The target is a nucleotide pyrophosphohydrolase from Halarcobacter, possibly one domain of it: MEDFYKLLELAKQKSKIDENGTWKGGSNIYLNELKSEVDEVLEEYEKNRNCFLEDELGDILWDYLNILIAVNKEKDIDIKSVFSRALKKYTQRVEAIKKGQTWAFIKEKQKKSLYEEWRNSLK

The starting design is a 67-residue minibinder: SPAVAYYKRLRGIAARMLADLRRAGRGDEKTLRHIGMALRRMAETDDADELRNQVDYPFYLIRRILQ

Computed backbone of the complex, before any changes:
């Protein structure tokens, strides 16, 4: 967990450097890079080379963090809210299936709640 | 669709630039592969919005190799 947040801060530092240089990239650049990096993981997966596989998985994390930073600037989303929403969503789903409910049932309930949140924000 | 035709033409230009970079021995192998992967993804869709969101990335990578 500590390394995750250190990496996020490092990505923010790099983003500031890029803004002052010629290599500024938007969210679409990092989204496309993420697609390519997923393909690198798929290719590395069967090669039985764990350090290379860890390297590629780390590159997915790096691309994801850069996406968050870019979208935060472009759409004014809150990066901490992305993490807290995911935690709340999946905590509720995992607790529900422990009690014998289905994943699909909780998913649909949460989807309706999110839609209502969006509708209320339009008022 | 004129927009789809335009983006597919840009894909062709980037593909020729990739071939030229490989022939000249310029660029690291991972970056060259990512350009190729991006161009293949563009070939697999006829959705103008998808192509518009994809087209800048291969040119961004080519530009990074060139400077």
């Amino acid at each position: 967990m500590e390394d995750f947040y250190k990496l996020l801060e490092l990505a923010k530092q790099k983003s500031k450097i890029d803004e002052n240089g010629t290599w500024k990239g938007g969210s679409n650049i990092y989204l496309n890079e993420l697609k390519s990096e997923v393909d690198e993981v798929l290719e590395e997966y069967e090669k039985n080379r764990n350090c290379f596989l860890e390297d590629e998985l780390g590159d997915i994390l790096w691309d994801y963090l850069n996406i968050l930073i870019a979208v935060n600037k472009e759409k004014d989303i809150d990066i901490k809210s992305v993490f807290s929403r995911a935690l709340k969503k999946y905590t509720q789903r995992v607790e529900a299936i422990k009690k014998g409910q289905t994943w699909a049932f909780i998913k649909e309930k949460q989807k309706k709640s999110l839609y209502e949140e969006w509708r209320n924000s339009l008022k | 669709s004129p927009a789809v035709a335009y983006y597919k033409r840009l894909r062709g230009i980037a593909a020729r630039m990739l071939a030229d970079l490989r022939r000249a021995g310029r660029g690291d192998e991972k970056t060259l592969r990512h350009i190729g992967m991006a161009l293949r993804r563009m070939a697999e869709t006829d959705d103008a919005d998808e192509l518009r969101n994809q087209v800048d990335y291969p040119f961004y990578l080519i530009r990074r190799i060139l400077q």

All structures and binding changes here are computed predictions, and none has been confirmed by measurement.

Is the interaction likely to be reinforced by the binder edits H34M, M37Y and Y60Q? On helix 2, H34 lies against target S36, E37 and E40, hydrogen-bonding to E40, while M37 touches target S36 and D39. On helix 3, Y60 contacts target I29 and hydrogen-bonds to the W23 backbone.

Result: Yes, likely reinforced, and this candidate becomes the running best. M34 makes a backbone hydrogen bond to target S36, and Y37 takes over the bond to E40. Q60 rests against target W23, K24 and I29, bonding to the K24 backbone. Binder N53, L61 and Q67 gain contacts with target N28, W23 and T22, respectively. A closer fit along the target's T22–K24 loop may help, though no single edit can be credited.

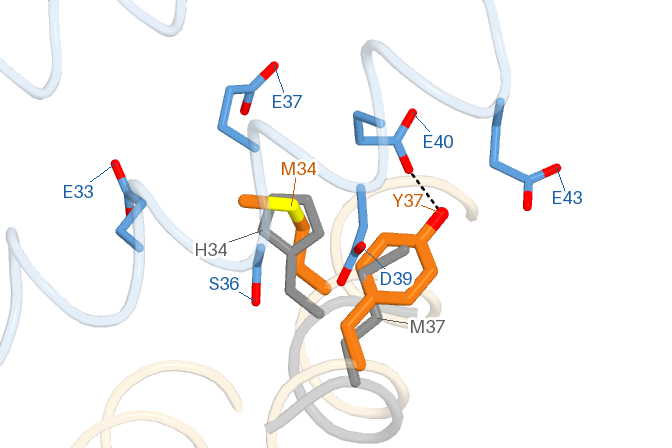
H34M and M37Y near target S36, E37, D39 and E40, with old side chains gray, new ones orange and target residues blue. Each close-up shows one of several predicted models, with close polar atoms joined by dashes; the text counts only contacts that most of the models share.

Is a candidate with Y37F, Y57K, Q60T and L61M predicted to improve on the running best? Y37 hydrogen-bonds to target E40, Y57 covers target I29, N32 and E33, and Q60 and L61 both meet target W23.

Result: No, a large predicted step backward, with no reliable placement on the target. Losing the Y37 hydroxyl and the broad Y57 ring could weaken both helices' contacts at once.

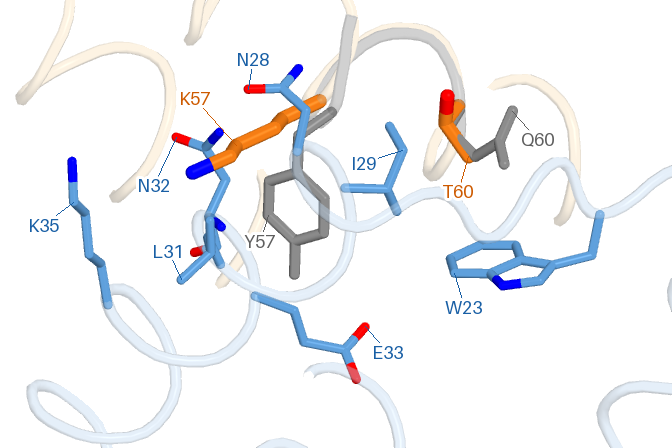
Y57K and Q60T overlaid on the earlier pose, near target W23, I29, N32 and E33.

Should A24R, T31D, M34R and Y37R go into affinity maturation? A24 and T31 have no lasting contact with the target. M34 touches target S36 and E37, and Y37 touches target S36, D39 and E40.

Result: No; they are predicted to undermine binding. R34 forms salt bridges with target E33 and E37, and R37 with target D39, E40 and E43. However, binder R41 loses its hydrogen bonds to target N32 and S36, and binder R40 its salt bridge to D39. Matching the acidic surface's charge apparently does not make up for disturbing neighboring contacts.

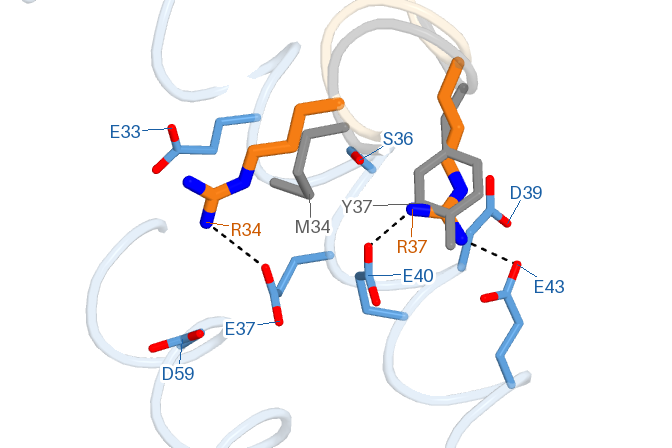
Y37R and M34R near target E33, E37, D39, E40 and E43.

Are A38H, R41A, D56H and R64V likely to reinforce the interaction? A38 grazes target S36, and D56 grazes target N28 and I29. R64 leans on target W23. R41, on helix 2, lies along target K35, hydrogen-bonds to S36 and the N32 backbone, and pairs with D39.

Result: No, likely much undermined, and the model cannot settle on a complex. Alanine cannot supply R41's polar contacts, a plausible cause, although the other edits may contribute.

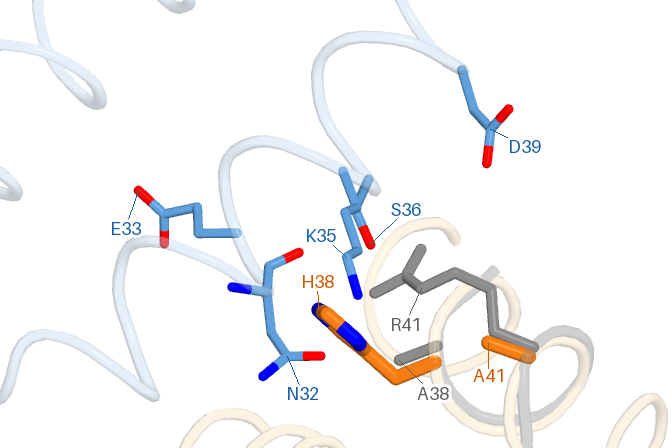
R41A and A38H overlaid on the earlier pose, near target N32, K35, S36 and D39.

Would M34R, Y37R, D56Q and Q60S be a predicted improvement? M34 and Y37 flank target S36, D56 brushes target N28 and I29, and Q60 bonds to the target's K24 backbone.

Result: No, a large predicted setback, with no dependable binding arrangement. The same arginine pair has already appeared in a weaker candidate, and serine may be too short to reach the loop as glutamine does.

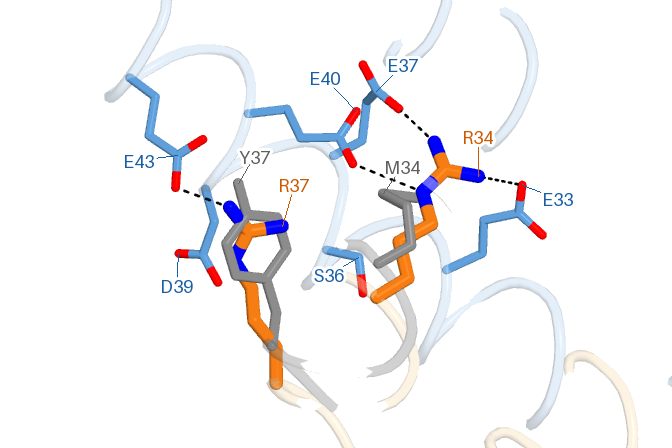
M34R and Y37R near target E33, S36, E37, D39 and E40.

Should R41D alone go forward? The arginine contacts target N32, K35, S36 and D39.

Result: No; predicted binding falls sharply, and the binder's position becomes uncertain. This single edit shows that position 41 matters. Aspartate might seem a partner for target K35, but it is short, cannot donate arginine's hydrogen bonds and brings negative charge near target D39.

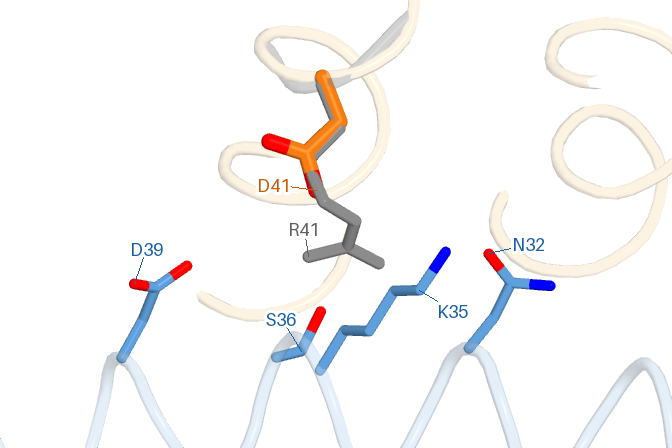
R41D overlaid on the earlier pose, near target N32, K35, S36 and D39.

Is the interaction likely to be reinforced by Y37W, D56E, Y57T and Q60R? Y37 bonds to target E40, D56 skims target N28 and I29, Y57 rests on target I29, N32 and E33, and Q60 meets the target's W23 and K24.

Result: No, likely greatly weakened, with no trustworthy docking. Threonine offers much less surface than Y57, and arginine at 60 could repel target K24, but these effects cannot be separated.

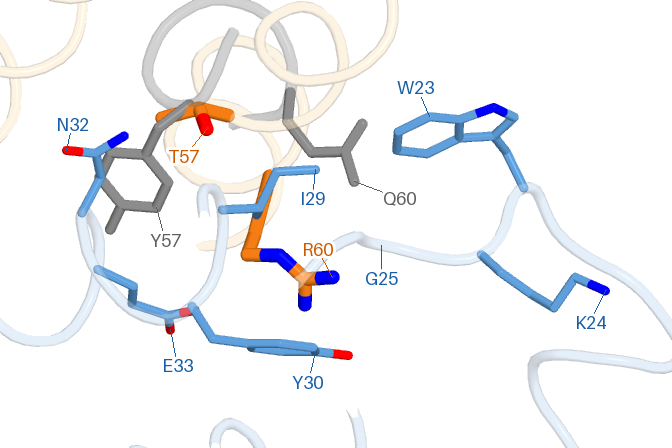
Q60R and Y57T near target W23, K24, I29, N32 and E33.

Is R41Y predicted to improve on the running best? R41 extends along target K35 and makes polar contacts with N32, S36 and D39.

Result: No, a large predicted step backward, leaving the complex poorly defined. Tyrosine is big and can hydrogen-bond, yet it does not substitute. The site probably needs arginine's flexible reach and its charged tip, rich in hydrogen-bond donors.

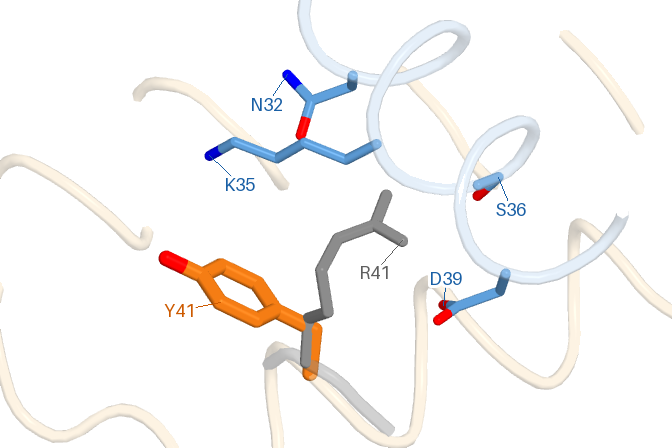
R41Y overlaid on the earlier pose, near target N32, K35, S36 and D39.

Should R33Y, Q54S and Y57N go into affinity maturation? R33 on helix 2 forms a salt bridge with target E40. On helix 3, Q54 only brushes target N32, while Y57 covers target I29, N32 and E33.

Result: No; they are expected to undermine binding severely, and no convincing complex emerges. Removing a charge pair and an aromatic surface together may leave too little to hold the binder in place.

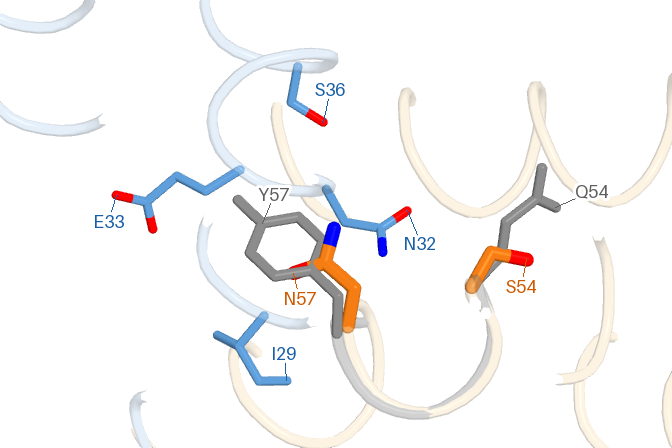
Y57N and Q54S overlaid on the earlier pose, near target I29, N32 and E33.

Are M34H, Y37L and Q60Y likely to reinforce the interaction? M34 touches target S36 and E37, Y37 spans target S36, D39 and E40, and Q60 meets target W23, K24 and I29.

Result: No, likely undermined. Positions 34 and 60 revert to their starting residues. H34 bonds to target E40, but L37 touches only S36 and Y60 only I29. Binder K30, N53 and L61 also lose contacts with target E40, N28 and W23, respectively. Leucine has no polar group for the acidic patch, which may explain part of the decline.

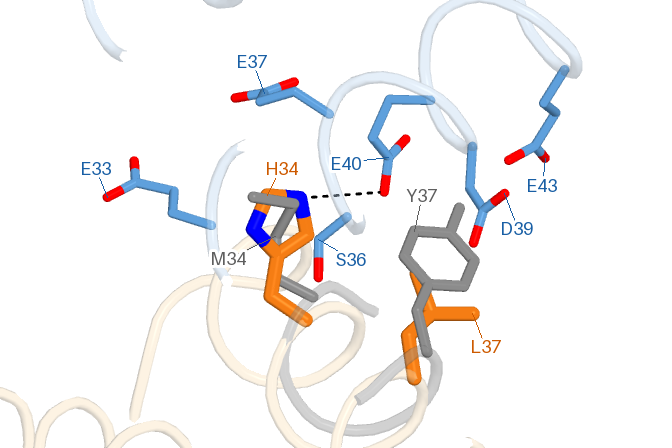
M34H and Y37L near target S36, E37, D39 and E40.

Is a candidate combining M34H, Y37L and Q60Y with D46N predicted to beat the running best? M34 and Y37 sit beside target S36, and Q60 beside target K24. D46, in a binder loop, makes no persistent target contact.

Result: No, a predicted step backward. N46 stays off the interface. Y60 now reaches target W23 and bonds to its backbone, but L37 still touches only S36. Removing a negative charge away from the interface seems unable to offset the shared edits.

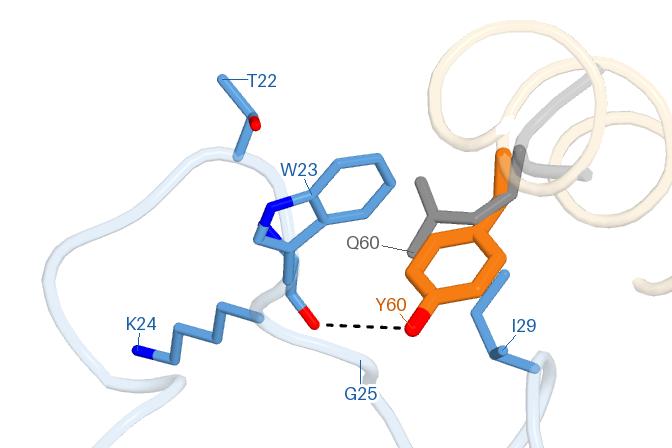
Q60Y near target W23, K24 and I29.

Should R40K go forward? Binder R40, on helix 2, forms a salt bridge with target D39.

Result: Yes; it is predicted to boost binding, and this candidate becomes the running best. K40 keeps the positive charge but has no stable contact with the target. The contacts do not explain the gain, though they suggest that this salt bridge is dispensable.

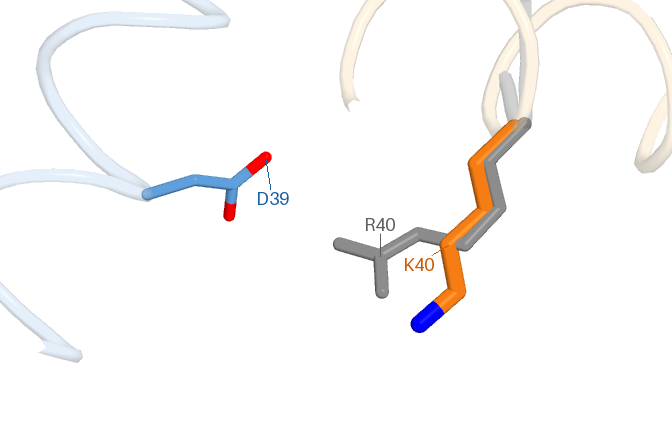
R40K near target D39.

Is the interaction likely to be reinforced by Y37H, Q54F and L61Y? Y37 lies against target S36, D39 and E40, Q54 grazes target N32 and K35, and L61 touches target W23.

Result: No, likely much undermined. H37 keeps the hydrogen bond to target E40, although it no longer lies against that residue. F54 rests on target N32 and K35, and Y61 adds a bond to target E33. Binder R41 and R63 also gain hydrogen bonds. These contacts do not account for so large a drop, and more contacts need not mean better predicted binding.

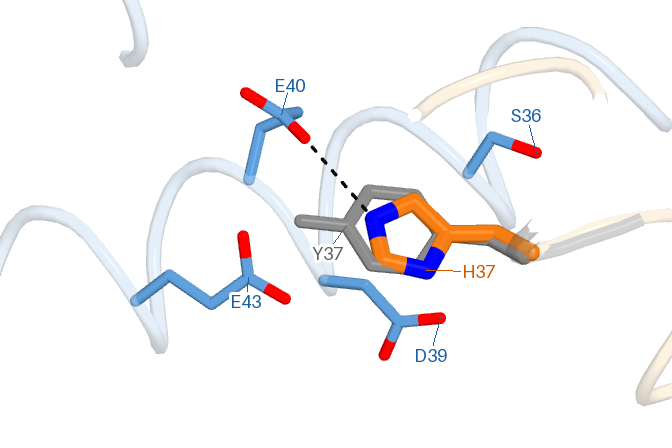
Y37H near target S36, D39 and E40.

Would Y37N, R41D and Q60M be a predicted improvement? Y37 hydrogen-bonds to target E40, R41 to target N32 and S36, and Q60 to target K24.

Result: No, a large predicted setback, without a reliable bound position. R41D was very damaging by itself and could explain this, so little is learned about the other edits.

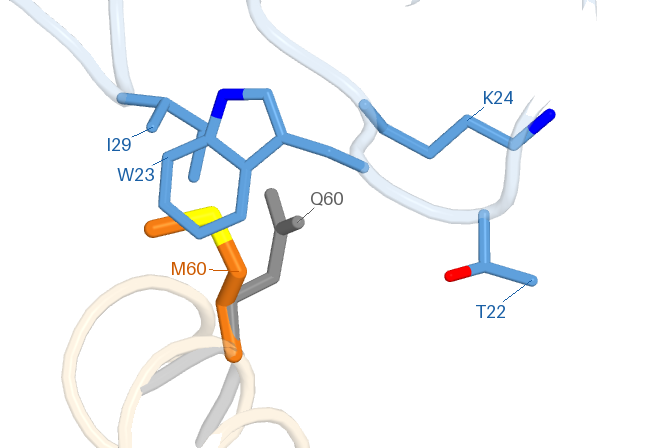
Q60M overlaid on the earlier pose, near target W23, K24 and I29.

Should M34L, D56T and Y57R go into affinity maturation? M34 lies against target S36 and E37, D56 skims target N28 and I29, and Y57 covers target I29, N32 and E33.

Result: No; predicted binding drops steeply, and the docking is uncertain. Arginine could in principle pair with target E33, but it lacks the flat ring that may suit the surface around I29. Y57 is never changed alone, so this remains an inference.

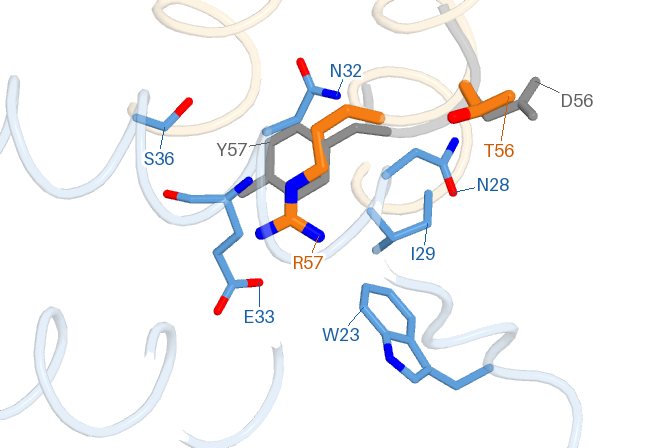
Y57R and D56T overlaid on the earlier pose, near target N28, I29, N32 and E33.

Are R33K, R41L and Q60W likely to reinforce the interaction? R33 pairs with target E40, R41 contacts target N32, K35 and S36, and Q60 contacts target W23, K24 and I29.

Result: No, likely greatly weakened. K33 pairs with target E40 and E43 but approaches the like-charged K47. L41 touches target K35 without hydrogen-bonding, and W60 touches only target I29. Binder Q67 gains contact with target W23 as L61 loses it. The missing hydrogen bonds at 41 and 60 probably outweigh the added charge pairing.

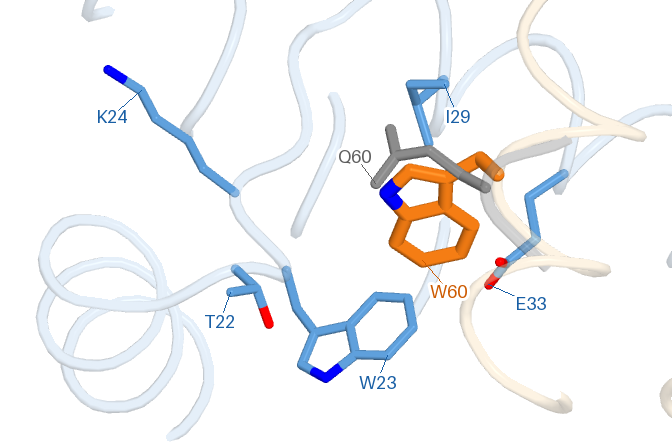
Q60W near target W23, K24 and I29.

Is a candidate with A5P, R11A, E44K and R63K predicted to improve on the running best? A5 and R11 are on helix 1, E44 on helix 2 and R63 on helix 3. None has a lasting target contact.

Result: Yes, a predicted improvement, and it becomes the running best. The new residues also stay off the interface, so contacts offer no explanation. Effects on the binder's own fold or charge distribution are possible.

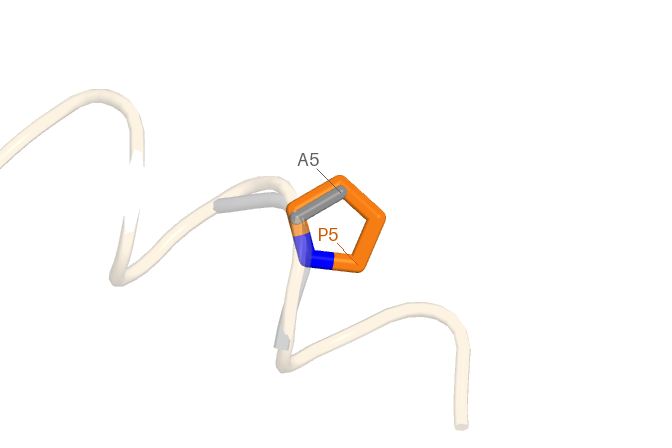
A5P, with no target residue close enough to be drawn.

Should K30F, A38E, D56N and R64K go forward? K30, on helix 2, forms salt bridges with target E37, E56 and D59. A38 brushes target S36, D56 brushes target N28 and I29, and R64 rests on target W23.

Result: No; they are predicted to undermine binding severely, and no credible complex is found. Phenylalanine cannot balance the acidic cluster around K30, and glutamate at 38 adds negative charge near an already acidic surface. Either could contribute.

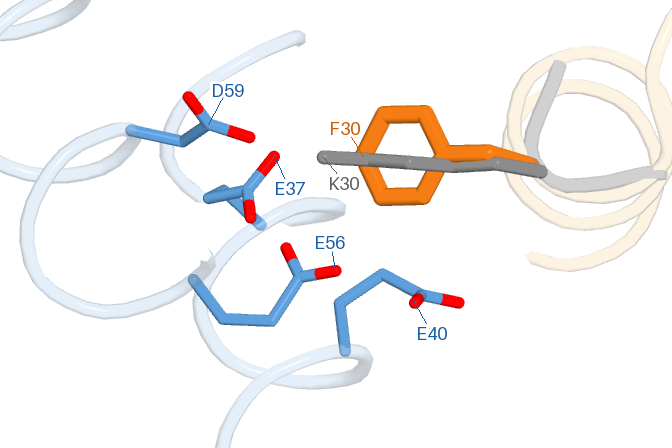
K30F overlaid on the earlier pose, near target E37, E40, E56 and D59.

The best design overall carries H34M, M37Y and Y60Q, then R40K, then A5P, R11A, E44K and R63K. It is predicted to bind far better than the starting design, with a confidently modelled interface.

Its sequence is: SPAVPYYKRLAGIAARMLADLRRAGRGDEKTLRMIGYALKRMAKTDDADELRNQVDYPFQLIKRILQ

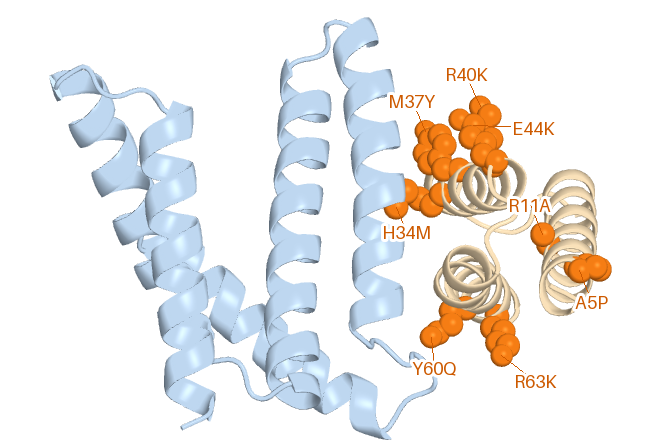
The final complex, with the target pale blue, the binder pale orange and side chains that differ from the start shown as orange spheres.

On binder helix 2, the predictions favor arginine at 41, hydrogen-bonding to target N32 and S36. This is the best-supported requirement, since single edits to aspartate and tyrosine are both very costly. They also favor lysine at 30 for target E37, E56 and D59, a positive residue at 33 for target E40, methionine at 34 beside target S36, and tyrosine at 37 to cover and hydrogen-bond to target E40. Position 40 does better with lysine than arginine.

On helix 3, the predictions favor tyrosine at 57 over target I29, N32 and E33, and glutamine at 60 for the target's K24 backbone, with L61 and R64 against target W23. Binder N53 and Q67 add hydrogen bonds. Apart from positions 40 and 41, these preferences rest on grouped edits or retained contacts and are less certain.

The predictions argue against replacing R41, giving up the ring at 57 or the charge at 30, and placing arginines at both 34 and 37 simply because the target is acidic.